The starting design was an antibody Fv directed at an XRE family transcriptional regulator from Enterobacterales.

Target sequence: MANSSSLGEKIRLIREAEGLTRAQLAEMLDVPYGTLNNYEMKGIQMTEKFMVNFTNHPRFEKYALWLMTDKTAPSAGQVSPTLSPDGQGKTMSRRSGLKTG

Starting design: VH: DVQLQESGPSLVKPSQTLSLTCSVTGDSISKHQWSWIRKFPGNRLEYMGFVDNSDYTGYNPSLKSRISITRDTSKNQYYLDLNSVTTEDTATYYCANIRKGYWGQGTLVTVSA VL: DIVLTQSPATLSVTPGNSVSLSCRASQSVREWLHWYQQKSHESPRLLIKYAKTLHSGIPSRFSGSGSGTDFTLSINSVETEDFGMYFCQQRHDVVTTFGGGTKLEIK

Co-folded model of the target and the binder:
Amino acid sequence: MANSSSLGEKIRLIREAEGLTRAQLAEMLDVPYGTLNNYEMKGIQMTEKFMVNFTNHPRFEKYALWLMTDKTAPSAGQVSPTLSPDGQGKTMSRRSGLKTG
Amino acid sequence: DVQLQESGPSLVKPSQTLSLTCSVTGDSISKHQWSWIRKFPGNRLEYMGFVDNSDYTGYNPSLKSRISITRDTSKNQYYLDLNSVTTEDTATYYCANIRKGYWGQGTLVTVSA
Amino acid sequence: DIVLTQSPATLSVTPGNSVSLSCRASQSVREWLHWYQQKSHESPRLLIKYAKTLHSGIPSRFSGSGSGTDFTLSINSVETEDFGMYFCQQRHDVVTTFGGGTKLEIK
């Protein structure tokens, strides 16, 4: 049985960072809901066609490097989905407590 | 050209199972999601559920204990079974691929004692 | 469940005039709202997808606006072929819901 949970987990993380439900992503990619659910949750091996479709999509192409290699290249516009405001807490707790004004 | 056509009984008695068939031509049901929708008297539409290419199903929670949607790819058909019907299930039933905009003509099913 | 409330229930209009139909969602569906037309004895016809995108083959007198919870379908210069029922549909969830409909009728 193929195990692609690391790629499926990454697809889920990208989807969540984009604020999309699984149903919405399935519709955007024109794949059946159950197919996407199997990729994200059940470790079913993704097809080459799905991966090409996903990484060529204008909304998700910025994640292509991270999806395939775990690396980023921000100067080339390639990022990971975990660049959320969570890092804001570090800035807020150390630096931002400094402003009166 | 993709065509969907509903078939089945036009009259069903309360407490029985309503069973409908959707026959698809021009496309393979082994691909895509395929849905059932119904329109009540008074023109309210209700999405009932779907079956997809992996036999995954999603059902309207209000119907979940009574509904089953299945398919037979060798016949290029998919099916609706709705158990324990009441007069409130009287409606026009449509099969559809809603993402592609393909709808059947609809079939009126009356539930009457 | 996401409830879609359409208003008005019936809208009477003289051909040539413009109209707006309202759909309000019980919680945010962002842009995941579609509009359908259904004429008597016909199947529903997709008009607008993703709140604002005109479906292929639909005349440009139809347009959609809004996001979140408040949505509007506008018909500029209503034609006689436009009379019928109009439904909004949310596709935020895998199990979609429809609004109760607005009937557009000749005045």

Every structure and binding outcome described here was computed, not measured. Binder residues carry H: or L: for the heavy or light chain, target residues carry no prefix, and numbering is sequential along each chain.

The Fv sat on a stretch of helices and loops running mainly from G19 to T35. Heavy-chain CDR1 and CDR2 gathered around P32, Y33 and G34, while H:R99 and H:K100 in CDR3 formed salt bridges with D30. The light chain surrounded E27 with L:W32, L:Y50 and L:R91. Each mutant was compared with the reference, meaning the best design up to that point.

## Mutant 1: L:H92F

L:H92, in light CDR3, rested against T21 and made a backbone hydrogen bond to it. Predicted binding under L:H92F was impaired. The mutant could not be placed reliably, so a preference for polar histidine over phenylalanine here was only an inference.

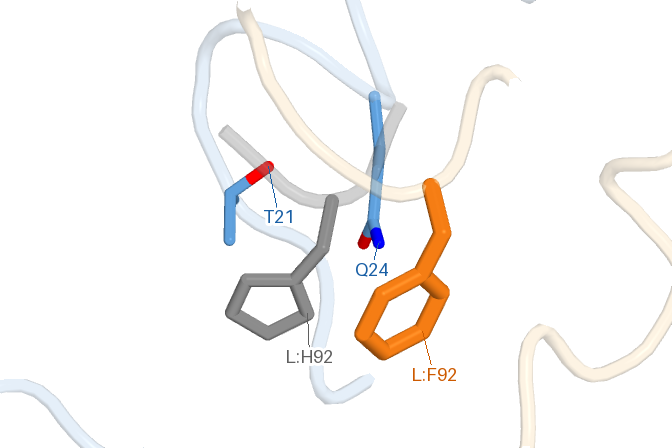
L:H92F beside T21 and Q24, with the old side chain gray, the new one orange and target residues blue. Throughout, dashed lines are the polar contacts of just the one model drawn; some don't hold up in repeat predictions, and the text doesn't count them.

## Mutant 2: H:S54G/H:Y56E/L:W32E

In heavy CDR2, H:S54 grazed G34, T35 and N38, and H:Y56 lay against Y33 and G34. L:W32, in light CDR1, covered Q24, E27 and M28. The set was predicted to be strongly affinity-reducing. No dependable pose emerged. Trading two aromatic rings for carboxylates probably cost packing and put a negative charge near E27, but no single change could be blamed.

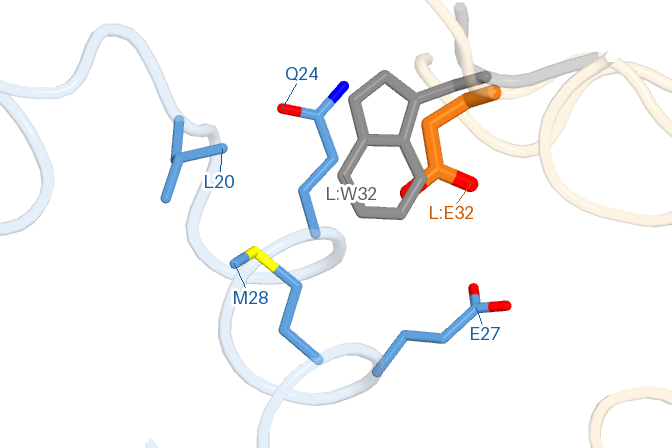
L:W32E, overlaid on the reference pose, with L20, Q24, E27 and M28.

## Mutant 3: H:Y56K

Lysine replaced the tyrosine lying against Y33 and G34. With H:Y56K in place, the modelled Fv engaged the target far worse than the reference did. Its placement was uncertain. Glycine leaves the target backbone exposed, and a flat ring plausibly covered that surface better than a flexible, charged chain.

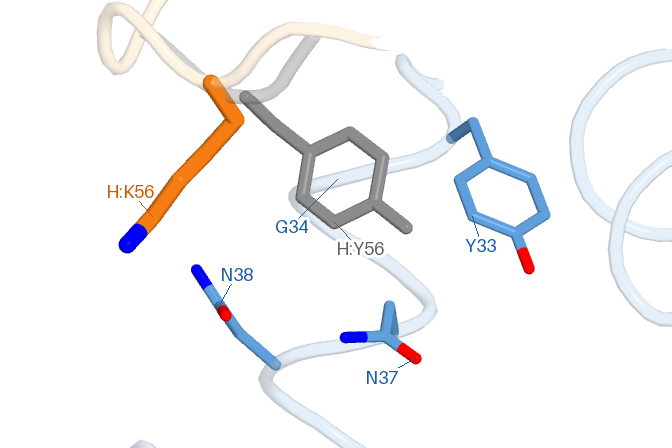
H:Y56K, overlaid on the reference pose, with Y33, G34, N37 and N38.

## Mutant 4: H:N53T/H:Y56K/L:Y50F

H:N53 touched P32 and hydrogen-bonded to T35, H:Y56 covered Y33 and G34, and L:Y50 in light CDR2 hydrogen-bonded to E27. With these changes applied, predicted binding was greatly reduced. The new contacts could not be trusted. Since H:Y56K had been very costly alone, the result said little about its companions.

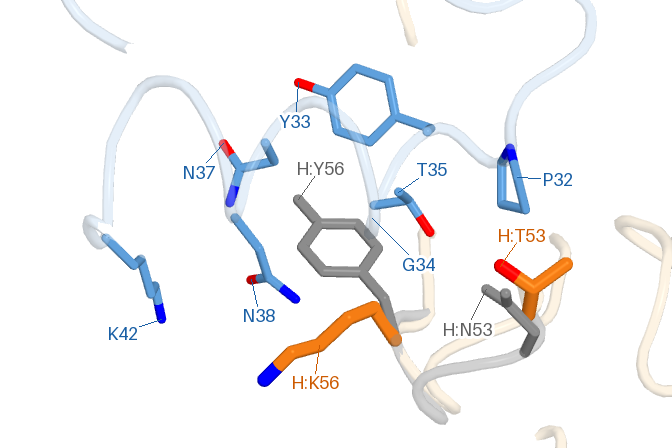
H:Y56K and H:N53T, overlaid on the reference pose, near P32, Y33, G34 and T35.

## Mutant 5: L:W32F

The indole of L:W32 spanned Q24, E27 and M28 on a target helix. Here L:W32F raised predicted binding, and the mutant became the reference.

Phenylalanine kept Q24 and M28 and exchanged E27 for L20. Nearby, L:R30 also reached L20, L:E31 formed a salt bridge with R59, and L:H92 hydrogen-bonded to Q24. The smaller ring may have let the light-chain loops settle closer while preserving a hydrophobic contact.

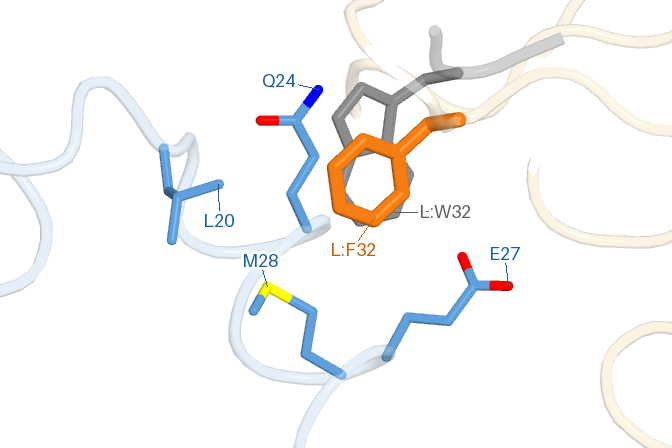
L:W32F among L20, Q24, E27 and M28.

## Mutant 6: L:H92F

In the new reference, L:H92 had a hydrogen bond to Q24 as well as its contacts with T21. Given L:H92F, the mutant was expected to fall short of the reference in binding. Phenylalanine leaned on Q24 and made a backbone hydrogen bond there, but left T21. L:V94 gained A23, while L:R30 lost L20. Histidine, now favored in both backgrounds, seemed the better match for these polar neighbors.

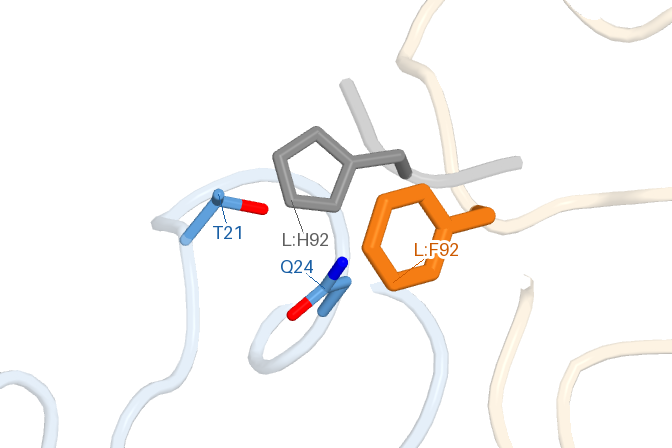
L:H92F with T21 and Q24.

## Mutant 7: L:D93S

L:D93, in light CDR3, only brushed T21 and A23. Computed binding under L:D93S was severely impaired. Serine retained a faint contact with A23, and L:R30 came away from L20. These small shifts did not explain so large a loss, though aspartate may have mattered through charge or loop shape.

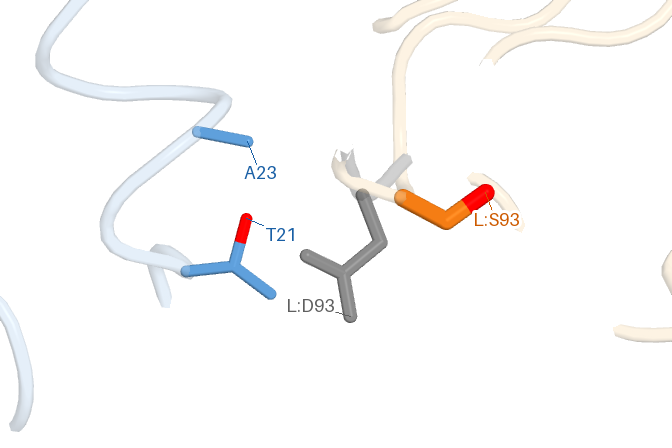
L:D93S near T21 and A23.

## Mutant 8: L:R30Q

L:R30, in light CDR1, hydrogen-bonded to the backbone of E18 and G19 and touched L20, but sat near the similarly charged R59. L:R30Q was predicted to be roughly affinity-neutral and was not kept. Glutamine held only the G19 bond. Relief of charge repulsion may have offset the lost contacts.

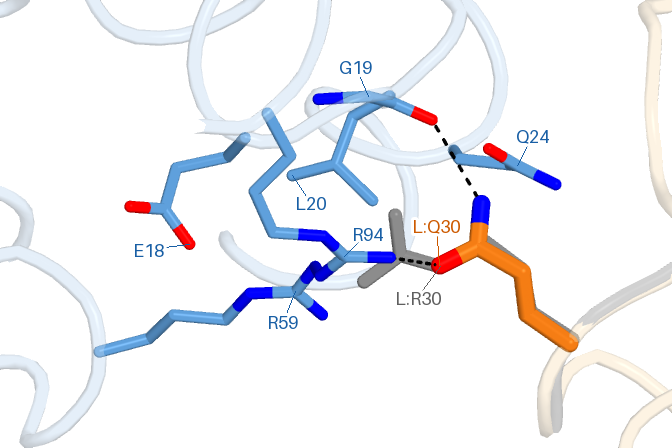
L:R30Q with E18, G19, L20 and R59.

## Mutant 9: H:Y56D/H:R99F/L:F32Y

H:Y56 covered Y33 and G34, and L:F32 met L20, Q24 and M28. H:R99 lay against E27, paired with D30 and hydrogen-bonded to the V31 backbone. With these changes in place, predicted engagement was far worse than for the reference. No reliable pose was found. Phenylalanine could supply neither of arginine's polar interactions, though the loss of the H:Y56 ring was an equally plausible cause.

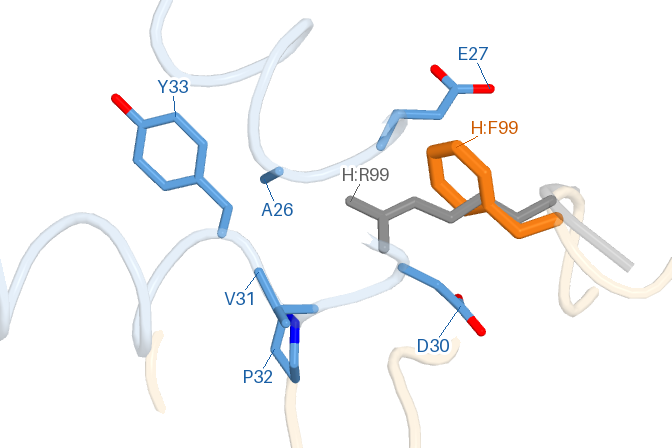
H:R99F, overlaid on the reference pose, near A26, E27, D30 and V31.

## Mutant 10: H:Y56L/H:R99H/L:R91S

Besides the tyrosine on Y33 and G34, this set replaced two arginines that touched E27: H:R99, which also bonded to D30 and V31, and L:R91, which salt-bridged E27 itself. With the set applied, modelled binding was sharply reduced. The arrangement remained unresolved, but withdrawing two positive charges from an acidic patch probably contributed.

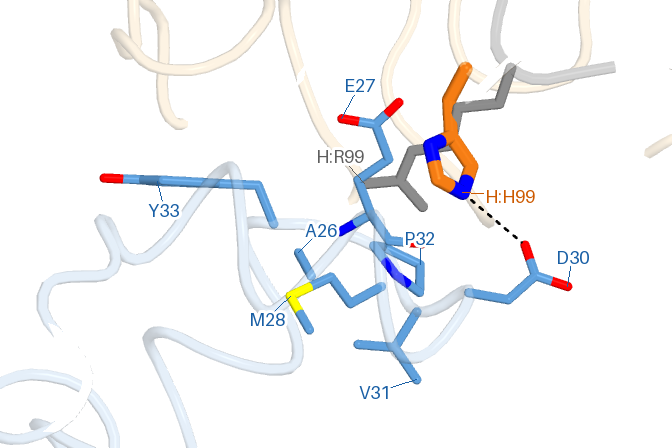
H:R99H near A26, E27, D30 and V31.

## Mutant 11: H:K100R/L:H92F/L:V94E

H:K100 paired with D30, L:H92 engaged T21 and Q24, and L:V94 in light CDR3 rested on Y33. Here the three changes lowered predicted binding.

Arginine kept the D30 salt bridge, phenylalanine again left T21, and glutamate merely skimmed A23. L:Y50 gained a bond to the E27 backbone, while L:R30 lost L20. L:H92F alone could have accounted for the decline.

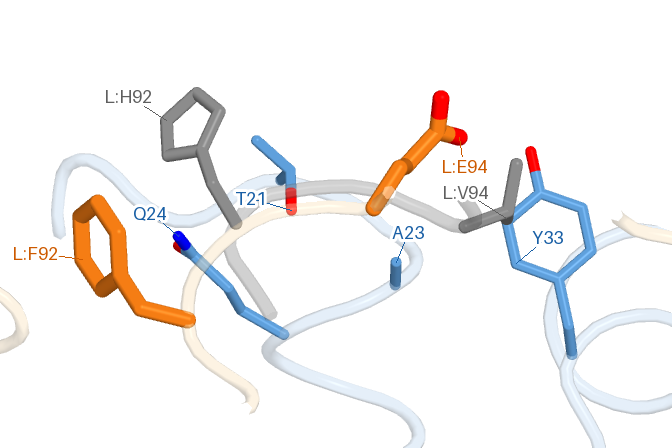
L:H92F and L:V94E with T21, A23, Q24 and Y33.

## Mutant 12: H:Q33E/L:F32W/L:V94E

H:Q33, in heavy CDR1, touched P32 and hydrogen-bonded to the Y33 backbone. L:F32 met L20, Q24 and M28, and L:V94 lay against Y33. Given these changes, the mutant was expected to surpass the reference in binding by a wide margin, and it became the new reference.

H:E33 kept the backbone bond but left P32, L:E94 lay along Y33, and the restored tryptophan covered L20, Q24, E27 and M28. H:Y56 reached N37, L:R91 reached A23, and H:R99 shifted its packing from E27 to D30. H:N53 lost P32, and L:R30 lost its E18 bond.

A carboxylate is a strong acceptor for a backbone NH, which may have favored H:E33, and the methylenes of L:E94 could still pack against a ring. Neither change was tested alone, so the credit belonged to the combination.

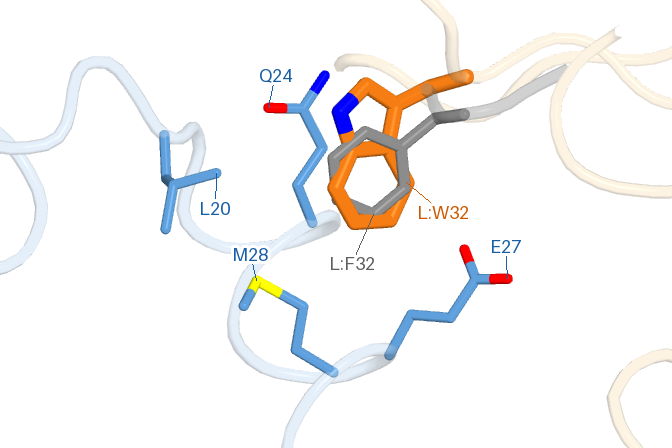
L:F32W among L20, Q24, E27 and M28.

## Mutant 13: H:Y56M/H:K100R/L:E94M

H:Y56 now spanned Y33, G34 and N37, H:K100 paired with D30, and L:E94 touched Y33. Predicted binding under these changes was heavily impaired.

All three replacements kept the same partners. Elsewhere, gains such as a salt bridge from L:R91 to E27 accompanied losses such as the packing of L:H92 against T21. The contacts gave no clear explanation, although the missing ring or the more positive charge might have mattered.

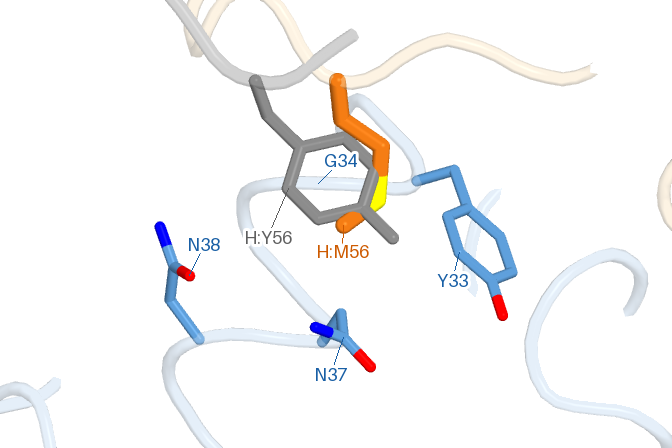
H:Y56M with Y33, G34, N37 and N38.

## Mutant 14: H:E33I

H:E33 hydrogen-bonded to the Y33 backbone. H:E33I was computed to be strongly affinity-reducing, and no trustworthy pose resulted. The branched, nonpolar side chain of isoleucine cannot accept a hydrogen bond, which suggested that this interaction, shared by glutamine and glutamate, was important.

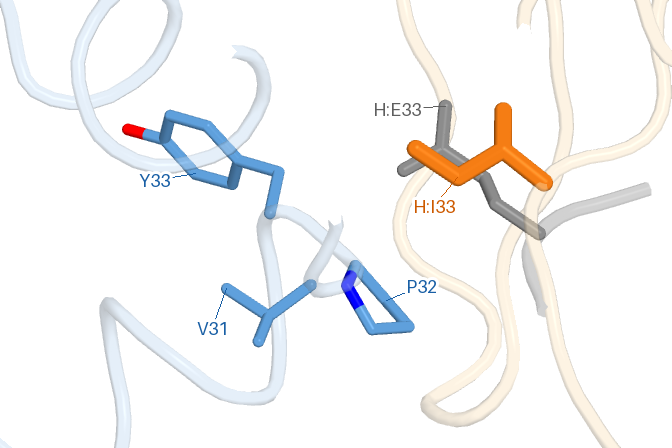
H:E33I near V31, P32 and Y33.

## Mutant 15: H:D52L/L:R30Y/L:H34Y

H:D52, in heavy CDR2, touched P32 and hydrogen-bonded to the G34 backbone. In light CDR1, L:R30 bonded to the G19 backbone near R59, and L:H34 grazed E27. With these changes in place, the modelled Fv engaged the target far worse than the reference did. Its position was uncertain. Leucine's inability to bond to G34, or crowding by the tyrosines, could have been responsible.

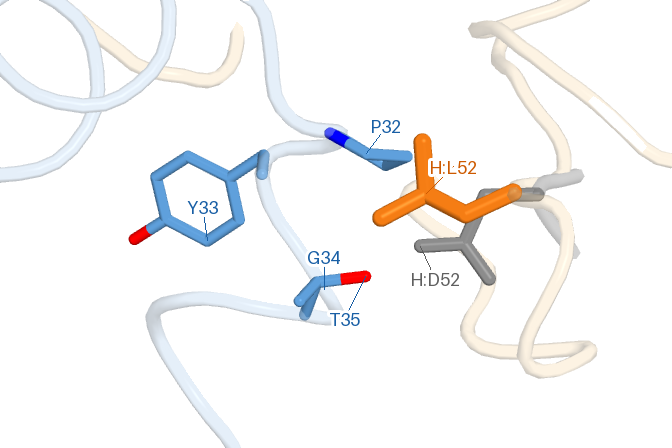
H:D52L, overlaid on the reference pose, with P32, Y33, G34 and T35.

## The resulting design

Mutant 12 was the best design overall: VH: DVQLQESGPSLVKPSQTLSLTCSVTGDSISKHEWSWIRKFPGNRLEYMGFVDNSDYTGYNPSLKSRISITRDTSKNQYYLDLNSVTTEDTATYYCANIRKGYWGQGTLVTVSA VL: DIVLTQSPATLSVTPGNSVSLSCRASQSVREWLHWYQQKSHESPRLLIKYAKTLHSGIPSRFSGSGSGTDFTLSINSVETEDFGMYFCQQRHDEVTTFGGGTKLEIK

Because L:W32 had been restored, it differed from the start only by H:Q33E/L:V94E. Its predicted binding was far better than the start's, with moderate confidence in the modelled interface.

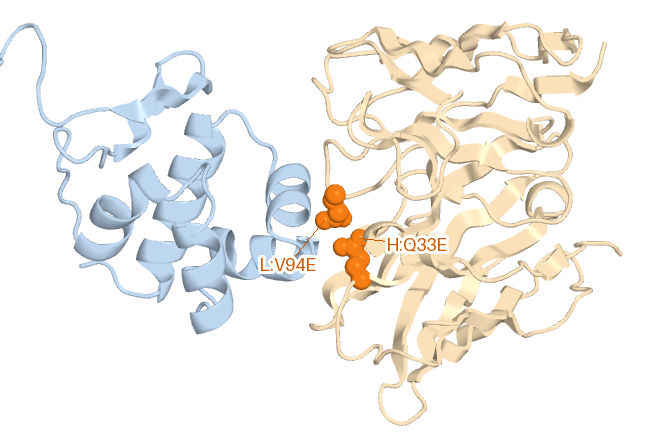
The whole final complex, with the target pale blue, the binder pale orange and the side chains of H:Q33E/L:V94E as orange spheres.

## What the target wanted

The predictions favored hydrogen-bond acceptors facing the backbone of Y33 and G34, as H:E33 and H:D52 provided, with H:E33 and L:E94 supported as a pair. They favored aromatic cover too: H:Y56 over Y33, G34 and N37, and tryptophan or phenylalanine at L:32 over L20, Q24 and M28. The best design kept the positive H:R99 and H:K100 at D30 and the hydroxyl of L:Y50 at E27, although none was tested alone. In light CDR3, histidine was preferred at L:92 and aspartate at L:93, despite the latter's slight contact.

The clearest changes to avoid were H:Y56K, H:E33I, L:D93S and L:H92F, each of which weakened predicted binding by itself. More broadly, every mutant that gave up the H:Y56 ring or the H:R99 charge fared far worse in the predictions, though usually with other changes alongside.